Researcher: The target is a SnoaL-like polyketide cyclase from Pseudonocardia. Its site combines largely hydrophobic helices with strands and loops bearing several basic residues. Our binder is a 90-residue helical minibinder.

Target: MTAARTTGVTALSRTLVEAWNHADWPACRALAAPAYRYEEATSGRRTDDIDAVVADWRRLRAVFPDVDAEIADVLAHGDTSVVGLVWRATHTTPVQTPAGPRAPSYKRIRIGDSVSLTWDGGRLVTERHQLGILSVLAALPAFT

Starting binder: SDDDDLYFEIFIFLIVLVDILQDAVENQESNKETLKEVIKVLKKFIKYFKDKLKKAKKSGKNSKNLIRLLEKIIEVLEEQLEKVEEKLKN

Predicted complex (target, then binder):
């Protein structure tokens, strides 16, 4: 109670992102409430299994080992927060693509995103990634 | 699941496509050889996504949200292809 009250929703949200950035999956699991639910809005993927969510992170980091999120802002109201993020990753791993194998470019990729969070007693109840693949599509450059 | 694996594959492929297209923009968009390579790459990605969409609709194993997402991806990439093709003509 006291520790959860002193950290606030904004601080909890930053702690979660920091855990993602350090691949601190024990910290992610410790933050999850018994009623934890995950959703990715664009695909409709839902799970209440934090280990499945951690597995997704591990798959992503196998391709982009340096992936992290820069927090653009945290908007908190009551037990809810929305985190504006910029995902950063370097293409350091060969990838098989529809156009053939793609060697690492070593270029930094930046992708904006938004995550909605709800909290109860310092524990994460809902984690909803709002943009998903749409954020990647939005990062496609314009050919004008 | 099949949907989770497909979603992850799409996600990775699109991130790499962003990388490819950003590199092309940085290396002078007006370069005709670069634009031709971009067109070739876009056509291969679009063909891949169209094939996946056809299989998803035929099998009935994929969620409606994922099918709708594939349709959106194809729409966006075809718009990009049209823009690159127009730029090549100039």
């Amino acid at each position: 109670m006291t520790a959860a009250r002193t950290t606030g929703v904004t601080a909890l949200s930053r702690t979660l992102v920091e855990a993602w950035n350090h691949a601190d999956w024990p910290a992610c699991r410790a933050l999850a409430a018994p009623a934890y639910r995950y959703e990715e809005a664009t695909s409709g993927r839902r799970t209440d299994d934090i280990d499945a969510v951690v597995a997704d992170w591990r798959r992503l980091r196998a391709v982009f080992p340096d992936v992290d999120a820069e927090i653009a802002d945290v908007l908190a109201h009551g037990d809810t927060s929305v985190v504006g993020l910029v995902w950063r990753a370097t293409h350091t791993t060969p990838v098989q693509t529809p156009a053939g194998p793609r060697a690492p470019s070593y270029k930094r990729i930046r992708i904006g995103d938004s995550v909605s969070l709800t909290w109860d007693g310092g524990r994460l109840v809902t984690e909803r990634h709002q943009l998903g693949i749409l954020s990647v599509l939005a990062a496609l450059p314009a050919f004008t | 699941s099949d949907d989770d694996d497909l979603y992850f594959e799409i996600f990775i492929f699109l991130i790499v496509l962003v990388d490819i297209l950003q590199d092309a923009v940085e290396n002078q968009e007006s370069n005709k050889e670069t634009l031709k390579e971009v067109i070739k790459v876009l056509k291969k990605f679009i063909k891949y996504f169209k094939d996946k969409l056809k299989k998803a609709k035929k099998s009935g194993k994929n969620s409606k949200n994922l099918i709708r997402l594939l349709e959106k991806i194809i729409e966006v990439l075809e718009e990009q292809l049209e823009k690159v093709e127009e730029k090549l003509k100039n």

Modeller: Every structure and binding effect here is computed, so each is a plausible estimate and none is a measurement. Each mutant is compared with the reference, the best design so far. Residues belong to the binder unless I assign them to the target.

Researcher: True or false: p.Tyr7Phe/p.Ile15Leu/p.Asp23Gly would outperform the starting design.

Modeller: False, it is predicted to underperform. On helix 1, Phe7 lacks the hydroxyl that hydrogen-bonds to target Glu40 and the backbone of target Ile133. Leu15 loses target Ile111 and Val136, and Gly23 gives up a salt bridge to target Lys107. Any of these losses could matter.

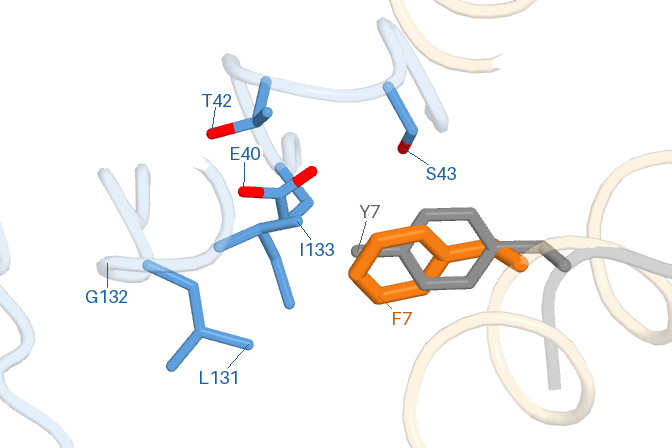
The p.Tyr7Phe change near target Glu40, Ser43 and Ile133, with the old side chain gray, the new one orange and target residues blue. Here and below, any dashes link polar atoms that lie close in one sampled model; the discussion ignores those that don't recur across predictions.

Researcher: Suppose p.Leu14Met/p.Glu29Ile/p.Asn65Gln were introduced. What would happen to binding?

Modeller: It is expected to weaken. Met14 trades target Val136 for target Ile133 and Leu134, loop residue Ile29 meets target Ala142 and Phe143, and Gln65 moves from target Ser43 to Gly44. Val16, Leu21 and Ala24 lose contacts, perhaps offsetting the gains.

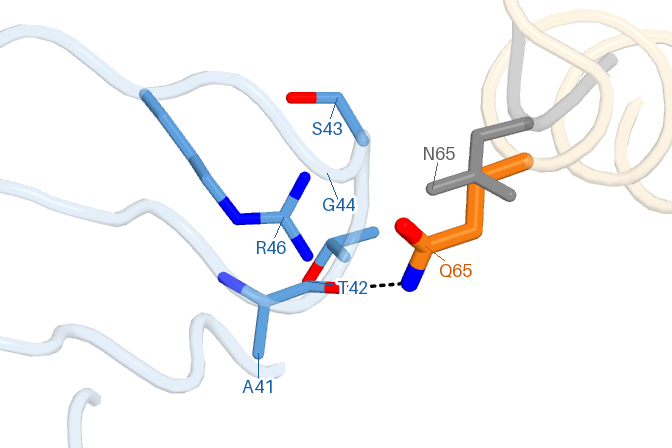
The p.Asn65Gln change near target Ser43 and Gly44.

Researcher: Would p.Val25Trp/p.Lys44Ile/p.Phe45Ile be preferred over the reference?

Modeller: No, the reference is predicted to bind better. Trp25 adds bulk but finds no partners beyond target Pro141 and Phe143. On helix 2, Ile44 gains target Pro98, but Ile45 only grazes the target's Thr97 to Ala99 stretch, which the broad phenylalanine ring may cover better.

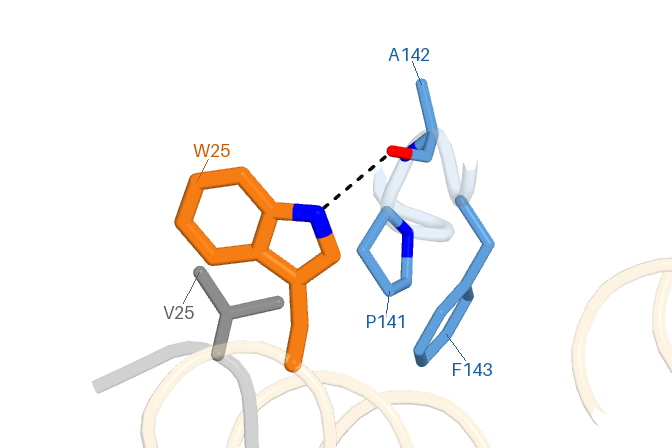
The p.Val25Trp change near target Pro141 and Phe143.

Researcher: Can p.Leu14Ile/p.Ala24Glu/p.Phe45Val out-bind the reference?

Modeller: No, it falls far short in the prediction. Ile14 exchanges target Val136 for Ile133, and Glu24 leaves target Phe143 to pair with target Arg102. The small Val45 has no stable partner, and Leu21 loses target Pro141 and Phe143. The salt bridge apparently cannot repay the lost hydrophobic packing.

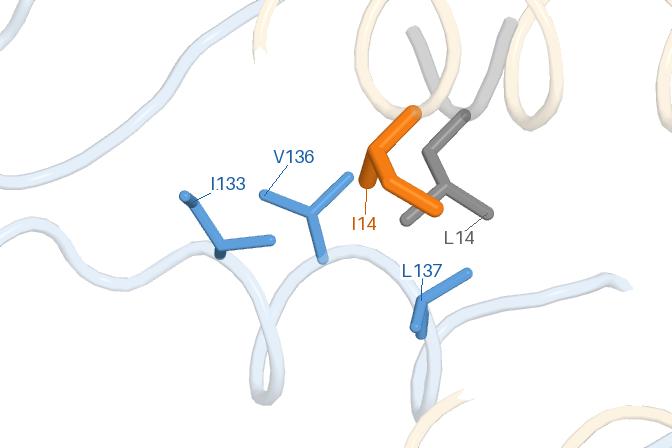
The p.Leu14Ile change near target Ile133, Val136 and Leu137.

Researcher: Is p.Tyr7Met/p.Ile12Phe/p.Asp19Ser going to bind worse?

Modeller: Yes, worse, as modelled. Met7 keeps only target Ser43 and loses the tyrosine's hydrogen bonds. Phe12 adds target Val95, while Ser19 preserves the bonds to target His91 and Ser105. Position 7 is a plausible cause, although the binder also shifts.

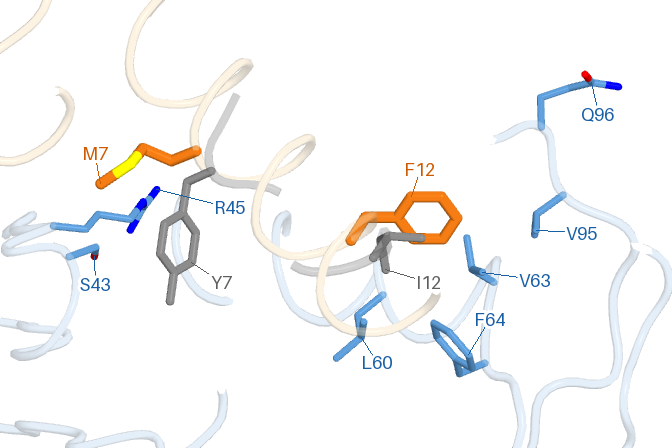
The p.Tyr7Met/p.Ile12Phe changes near target Ser43, Val63, Phe64 and Val95.

Researcher: True or false: p.Phe8Gln/p.Phe13Asn/p.Val16Ala would beat the reference.

Modeller: False, its computed binding is far worse. Gln8 bonds to the backbone of target Asp56 but leaves target Leu60. Asn13 retains only Pro98 of the target's Gln96 to Pro98 stretch, and Ala16 cannot reach target Val95 or Arg102. Together they may strip too much nonpolar surface from helix 1.

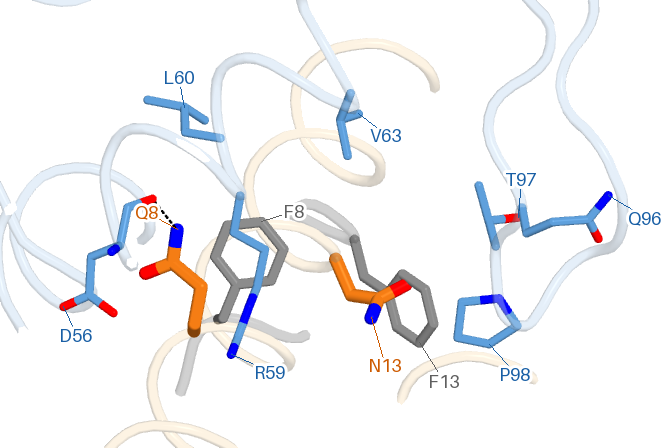
The p.Phe8Gln/p.Phe13Asn changes near target Asp56, Arg59, Leu60 and Pro98.

Researcher: Suppose the binder carried p.Ile20Arg/p.Ala24Arg/p.Leu35Met. What then?

Modeller: Predicted binding weakens sharply. Arg20 bonds to the backbone of target Ala99 but stays against target Arg102. Arg24 loses target Phe143, as does Leu21, while Met35 keeps it. Added positive charge probably suits this basic neighbourhood poorly.

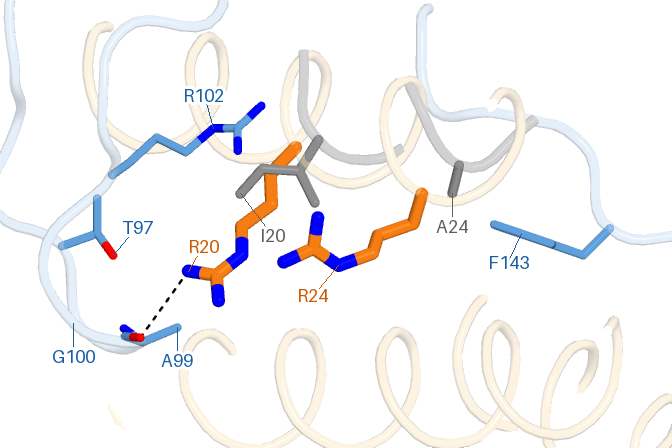
The p.Ile20Arg/p.Ala24Arg changes near target Ala99, Arg102 and Phe143.

Researcher: Would p.Ile10Thr/p.Ile12Leu/p.Leu17Asp be the better choice?

Modeller: No, the reference is expected to bind much better. Thr10 lets go of target Ile133, Leu12 keeps target Val63 and Phe64, and Asp17 abandons target Leu140 for a salt bridge with target Arg102. The binder moves, possibly because polar groups replace side chains that met hydrophobic partners.

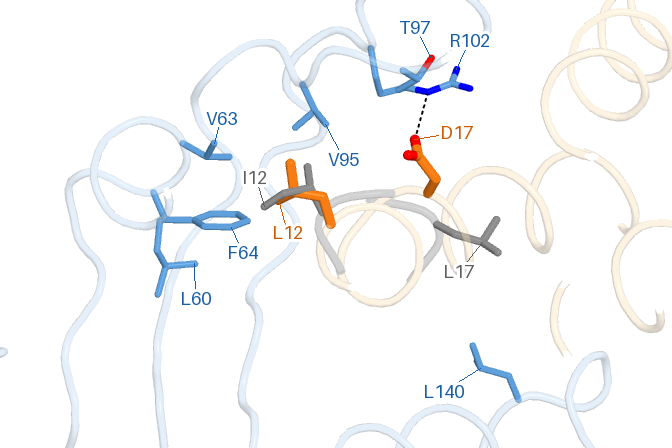
The p.Ile12Leu/p.Leu17Asp changes near target Val63, Phe64, Arg102 and Leu140.

Researcher: Can p.Asp19Glu/p.Tyr48Asn/p.Gln80Val bind more tightly than the reference?

Modeller: Yes, it is predicted to, and it becomes the reference. Glu19, one carbon longer, keeps the hydrogen bonds to target His91 and Ser105 and adds a salt bridge to target Arg102. Asn48 still touches target Pro98, and Val80 replaces a backbone hydrogen bond to target Pro141 with packing. Glutamate's reach is an attractive explanation, but the changes come together and the pose shifts.

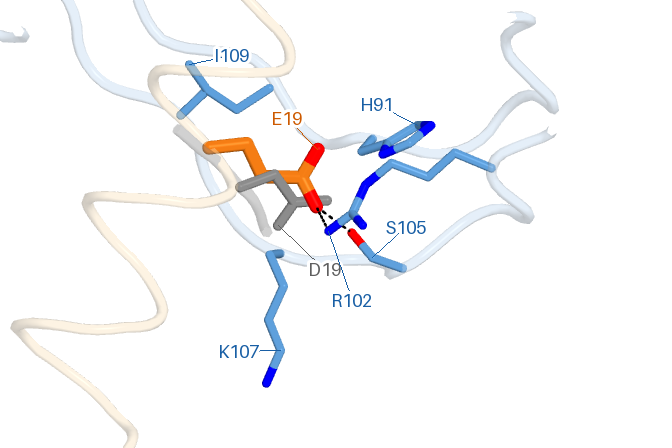
The p.Asp19Glu change near target His91, Arg102 and Ser105.

Researcher: Will p.Phe13Asn/p.Glu19Asp/p.Asn65Pro bind worse than this new reference?

Modeller: Yes, far worse, by prediction. Asn13 loses target Thr97, and Asp19 keeps its hydrogen bonds but no longer reaches target Arg102. Pro65 forfeits a hydrogen bond to the backbone of target Gly44 and might also disturb helix 3.

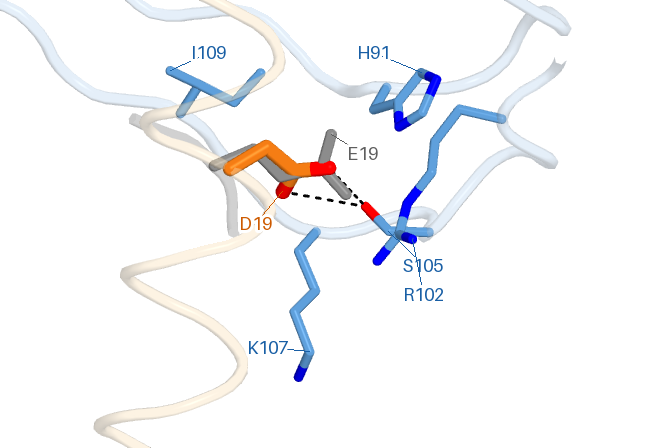
The p.Glu19Asp change near target His91, Arg102 and Ser105.

Researcher: True or false: p.Ile15Ser/p.Lys44Arg/p.Phe45Tyr would outperform the reference.

Modeller: False, it is expected to bind far worse. The mutant cannot be placed reliably, so its contacts are unknown. In the reference, Lys44 and Phe45 line the target's Thr97 to Ala99 stretch, and Ile15 sits against target Phe64 and Ile109, where a small polar serine seems ill suited.

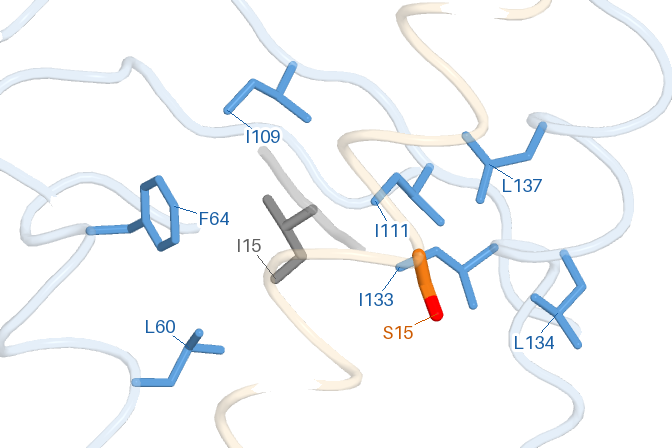
The p.Ile15Ser change, overlaid on the reference pose, near target Phe64 and Ile109.

Researcher: What would happen with p.Glu19Gln/p.Asn65His/p.Lys83Trp?

Modeller: Modelled binding drops steeply. Neutral Gln19 retains only target Ile109, losing the salt bridge and hydrogen bonds. His65 touches target Gly44 without bonding to it, and Trp83 moves from target Pro141 to Ala142 and Phe143. Length without charge may be insufficient at position 19.

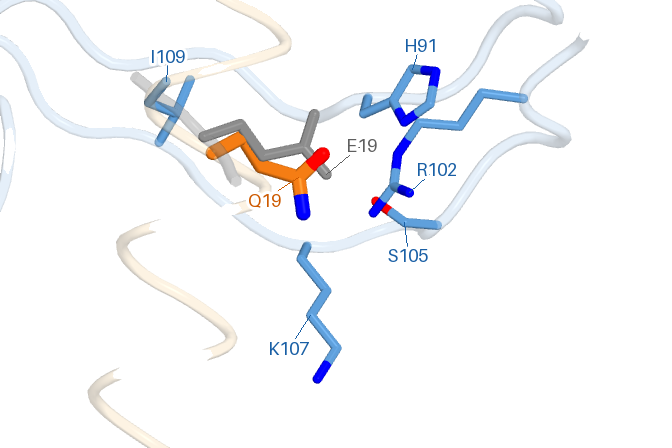
The p.Glu19Gln change near target His91, Arg102 and Ile109.

Researcher: Would p.Glu19Gln/p.Gln22Glu/p.Ile73Phe be preferred for engaging the target?

Modeller: No, the prediction strongly favors the reference. There, Glu19 pairs with target Arg102, Gln22 bonds to the backbone of target Arg110, and Ile73 touches target Leu134. Moving the charge along the helix could disrupt those polar links, but the mutant has no trustworthy pose to show it.

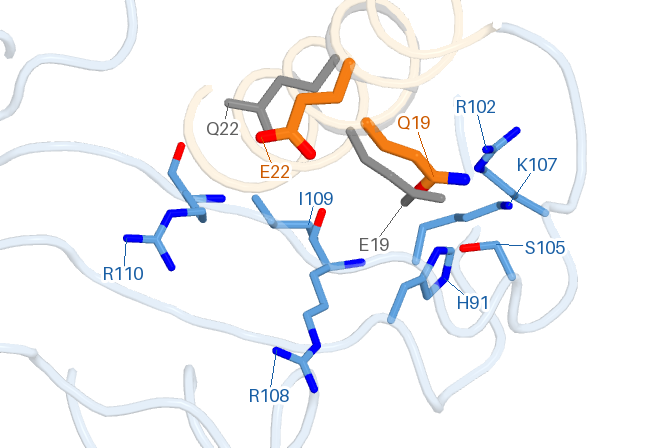
The p.Glu19Gln/p.Gln22Glu changes, overlaid on the reference pose, near target His91, Arg102 and Arg110.

Researcher: Can p.Glu19Asp/p.Phe45His/p.Val80Arg out-bind the reference?

Modeller: No, its computed binding falls far short. In a shifted pose, Asp19 merely touches target Lys107. His45 hydrogen-bonds to target Thr97 but loses target Pro98, and Arg80 bonds to the backbone of target Leu140 and Pro141. These new bonds apparently cannot replace the glutamate's network and the former packing.

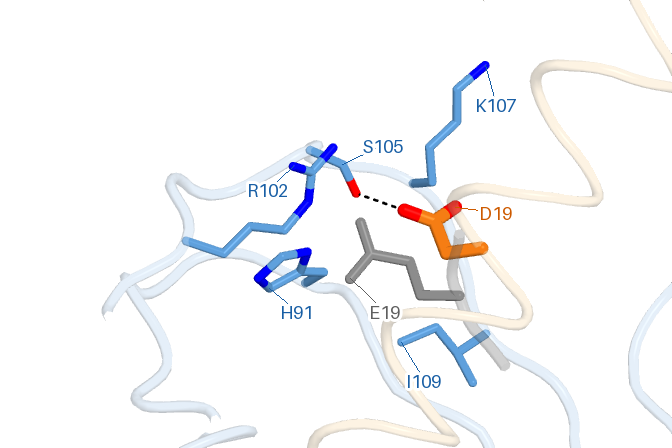
The p.Glu19Asp change near target His91, Arg102 and Lys107.

Researcher: Is p.Phe8Ile/p.Phe11Ala/p.Val18Leu going to bind worse?

Modeller: Yes, it is predicted to be much worse, with no dependable placement. In the reference, Phe8 covers target Arg59 and Val63, Phe11 meets target Leu131 and Ile133, and Val18 nestles among target Ile109, Ile111, Val136 and Leu137. Removing both rings plausibly hollows out the interface.

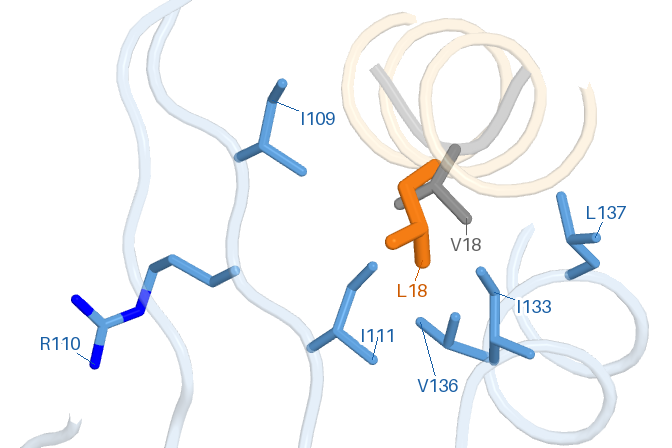
The p.Val18Leu change, overlaid on the reference pose, near target Ile109, Ile111, Val136 and Leu137.

Researcher: True or false: p.Asp4Trp/p.Leu14Tyr/p.Val18Leu would do better than the reference.

Modeller: False, weaker binding is expected. Trp4 replaces a salt bridge to target Arg45 with packing and bonds to target Asp56. Tyr14 swaps target Leu134 for Leu137, while Leu18 keeps only target Val136 and adds target Leu140. The extra bulk may explain why the binder shifts and Ile15 loses target Phe64.

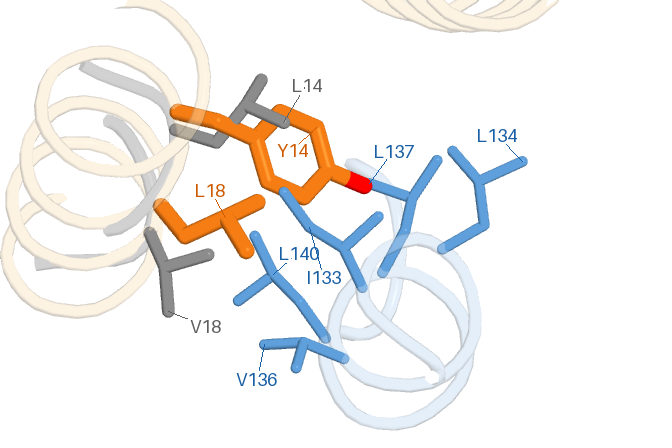
The p.Val18Leu/p.Leu14Tyr changes near target Ile133, Val136, Leu137 and Leu140, with the reference overlaid on the mutant's pose.

Researcher: Suppose p.Asp5Asn/p.Phe13Leu/p.Val80Ile were introduced. How would binding respond?

Modeller: Little difference is predicted, so the reference stays. Asn5 holds target Arg59 by a hydrogen bond instead of a salt bridge, Leu13 keeps target Thr97 and Pro98, and Ile80 moves from target Pro141 to Leu140. Broadly similar contacts may explain the tie despite an altered pose.

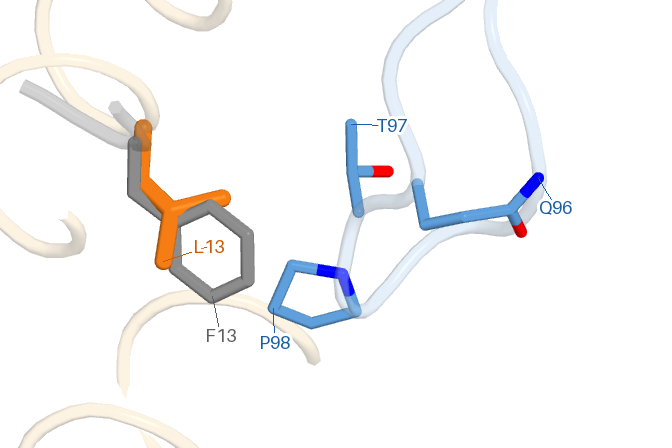
The p.Phe13Leu change near target Thr97 and Pro98.

Researcher: Would p.Phe13Asn/p.Asn31Lys/p.Leu69Phe be preferred over the reference?

Modeller: Yes, it is predicted to bind better and becomes the reference. Asn13 keeps target Pro98 but loses Thr97, position 31 has no stable partner before or after, and Phe69 meets target Thr42 and Ser43 as leucine does. These contacts do not explain the gain. Elsewhere, Phe45 gains target Ala99 and Lys87 bonds to the backbone of target Ala142, which may help. Asn13 also occurs in much poorer mutants, so its accompanying changes seem decisive.

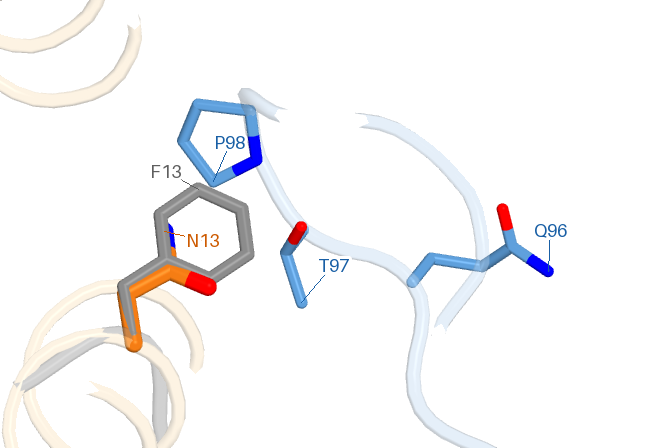
The p.Phe13Asn change near target Gln96, Thr97 and Pro98.

Researcher: Which design is best overall?

Modeller: That one, which carries p.Asp19Glu/p.Tyr48Asn/p.Gln80Val and p.Phe13Asn/p.Asn31Lys/p.Leu69Phe. Its interface is confidently modelled, and its predicted binding is far better than the starting design's.

Final binder: SDDDDLYFEIFINLIVLVEILQDAVENQESKKETLKEVIKVLKKFIKNFKDKLKKAKKSGKNSKNLIRFLEKIIEVLEEVLEKVEEKLKN

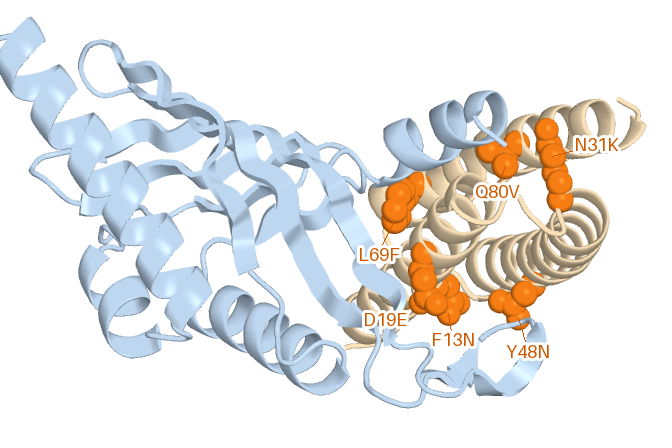
The final complex, with the target pale blue, the binder pale orange and side chains that differ from the start as orange spheres.

Researcher: So what does this target want from a binder?

Modeller: No change is isolated, so individual preferences are inferences. The predictions favor a hydrophobic face on helix 1: aromatic Tyr7, Phe8 and Phe11, then aliphatic Leu14, Ile15 and compact Val18 against target Phe64, Ile109, Ile111 and the target helix bearing Ile133. Acidic Asp4, Asp5 and Asp23 complement target Arg45, Arg59 and Lys107. Position 19 favors glutamate, with the length and charge to link target His91, Ser105 and Arg102.

On the other helices, the predictions favor Phe45 against target Thr97 to Ala99, Asn65 bonding to target Gly44, and nonpolar side chains at 69 and 80. Position 13 can do without a ring. They disfavor shortening or neutralizing Glu19, adding arginines near target Arg102, crowding positions 14 and 18, and putting small or polar side chains in the hydrophobic core of the interface.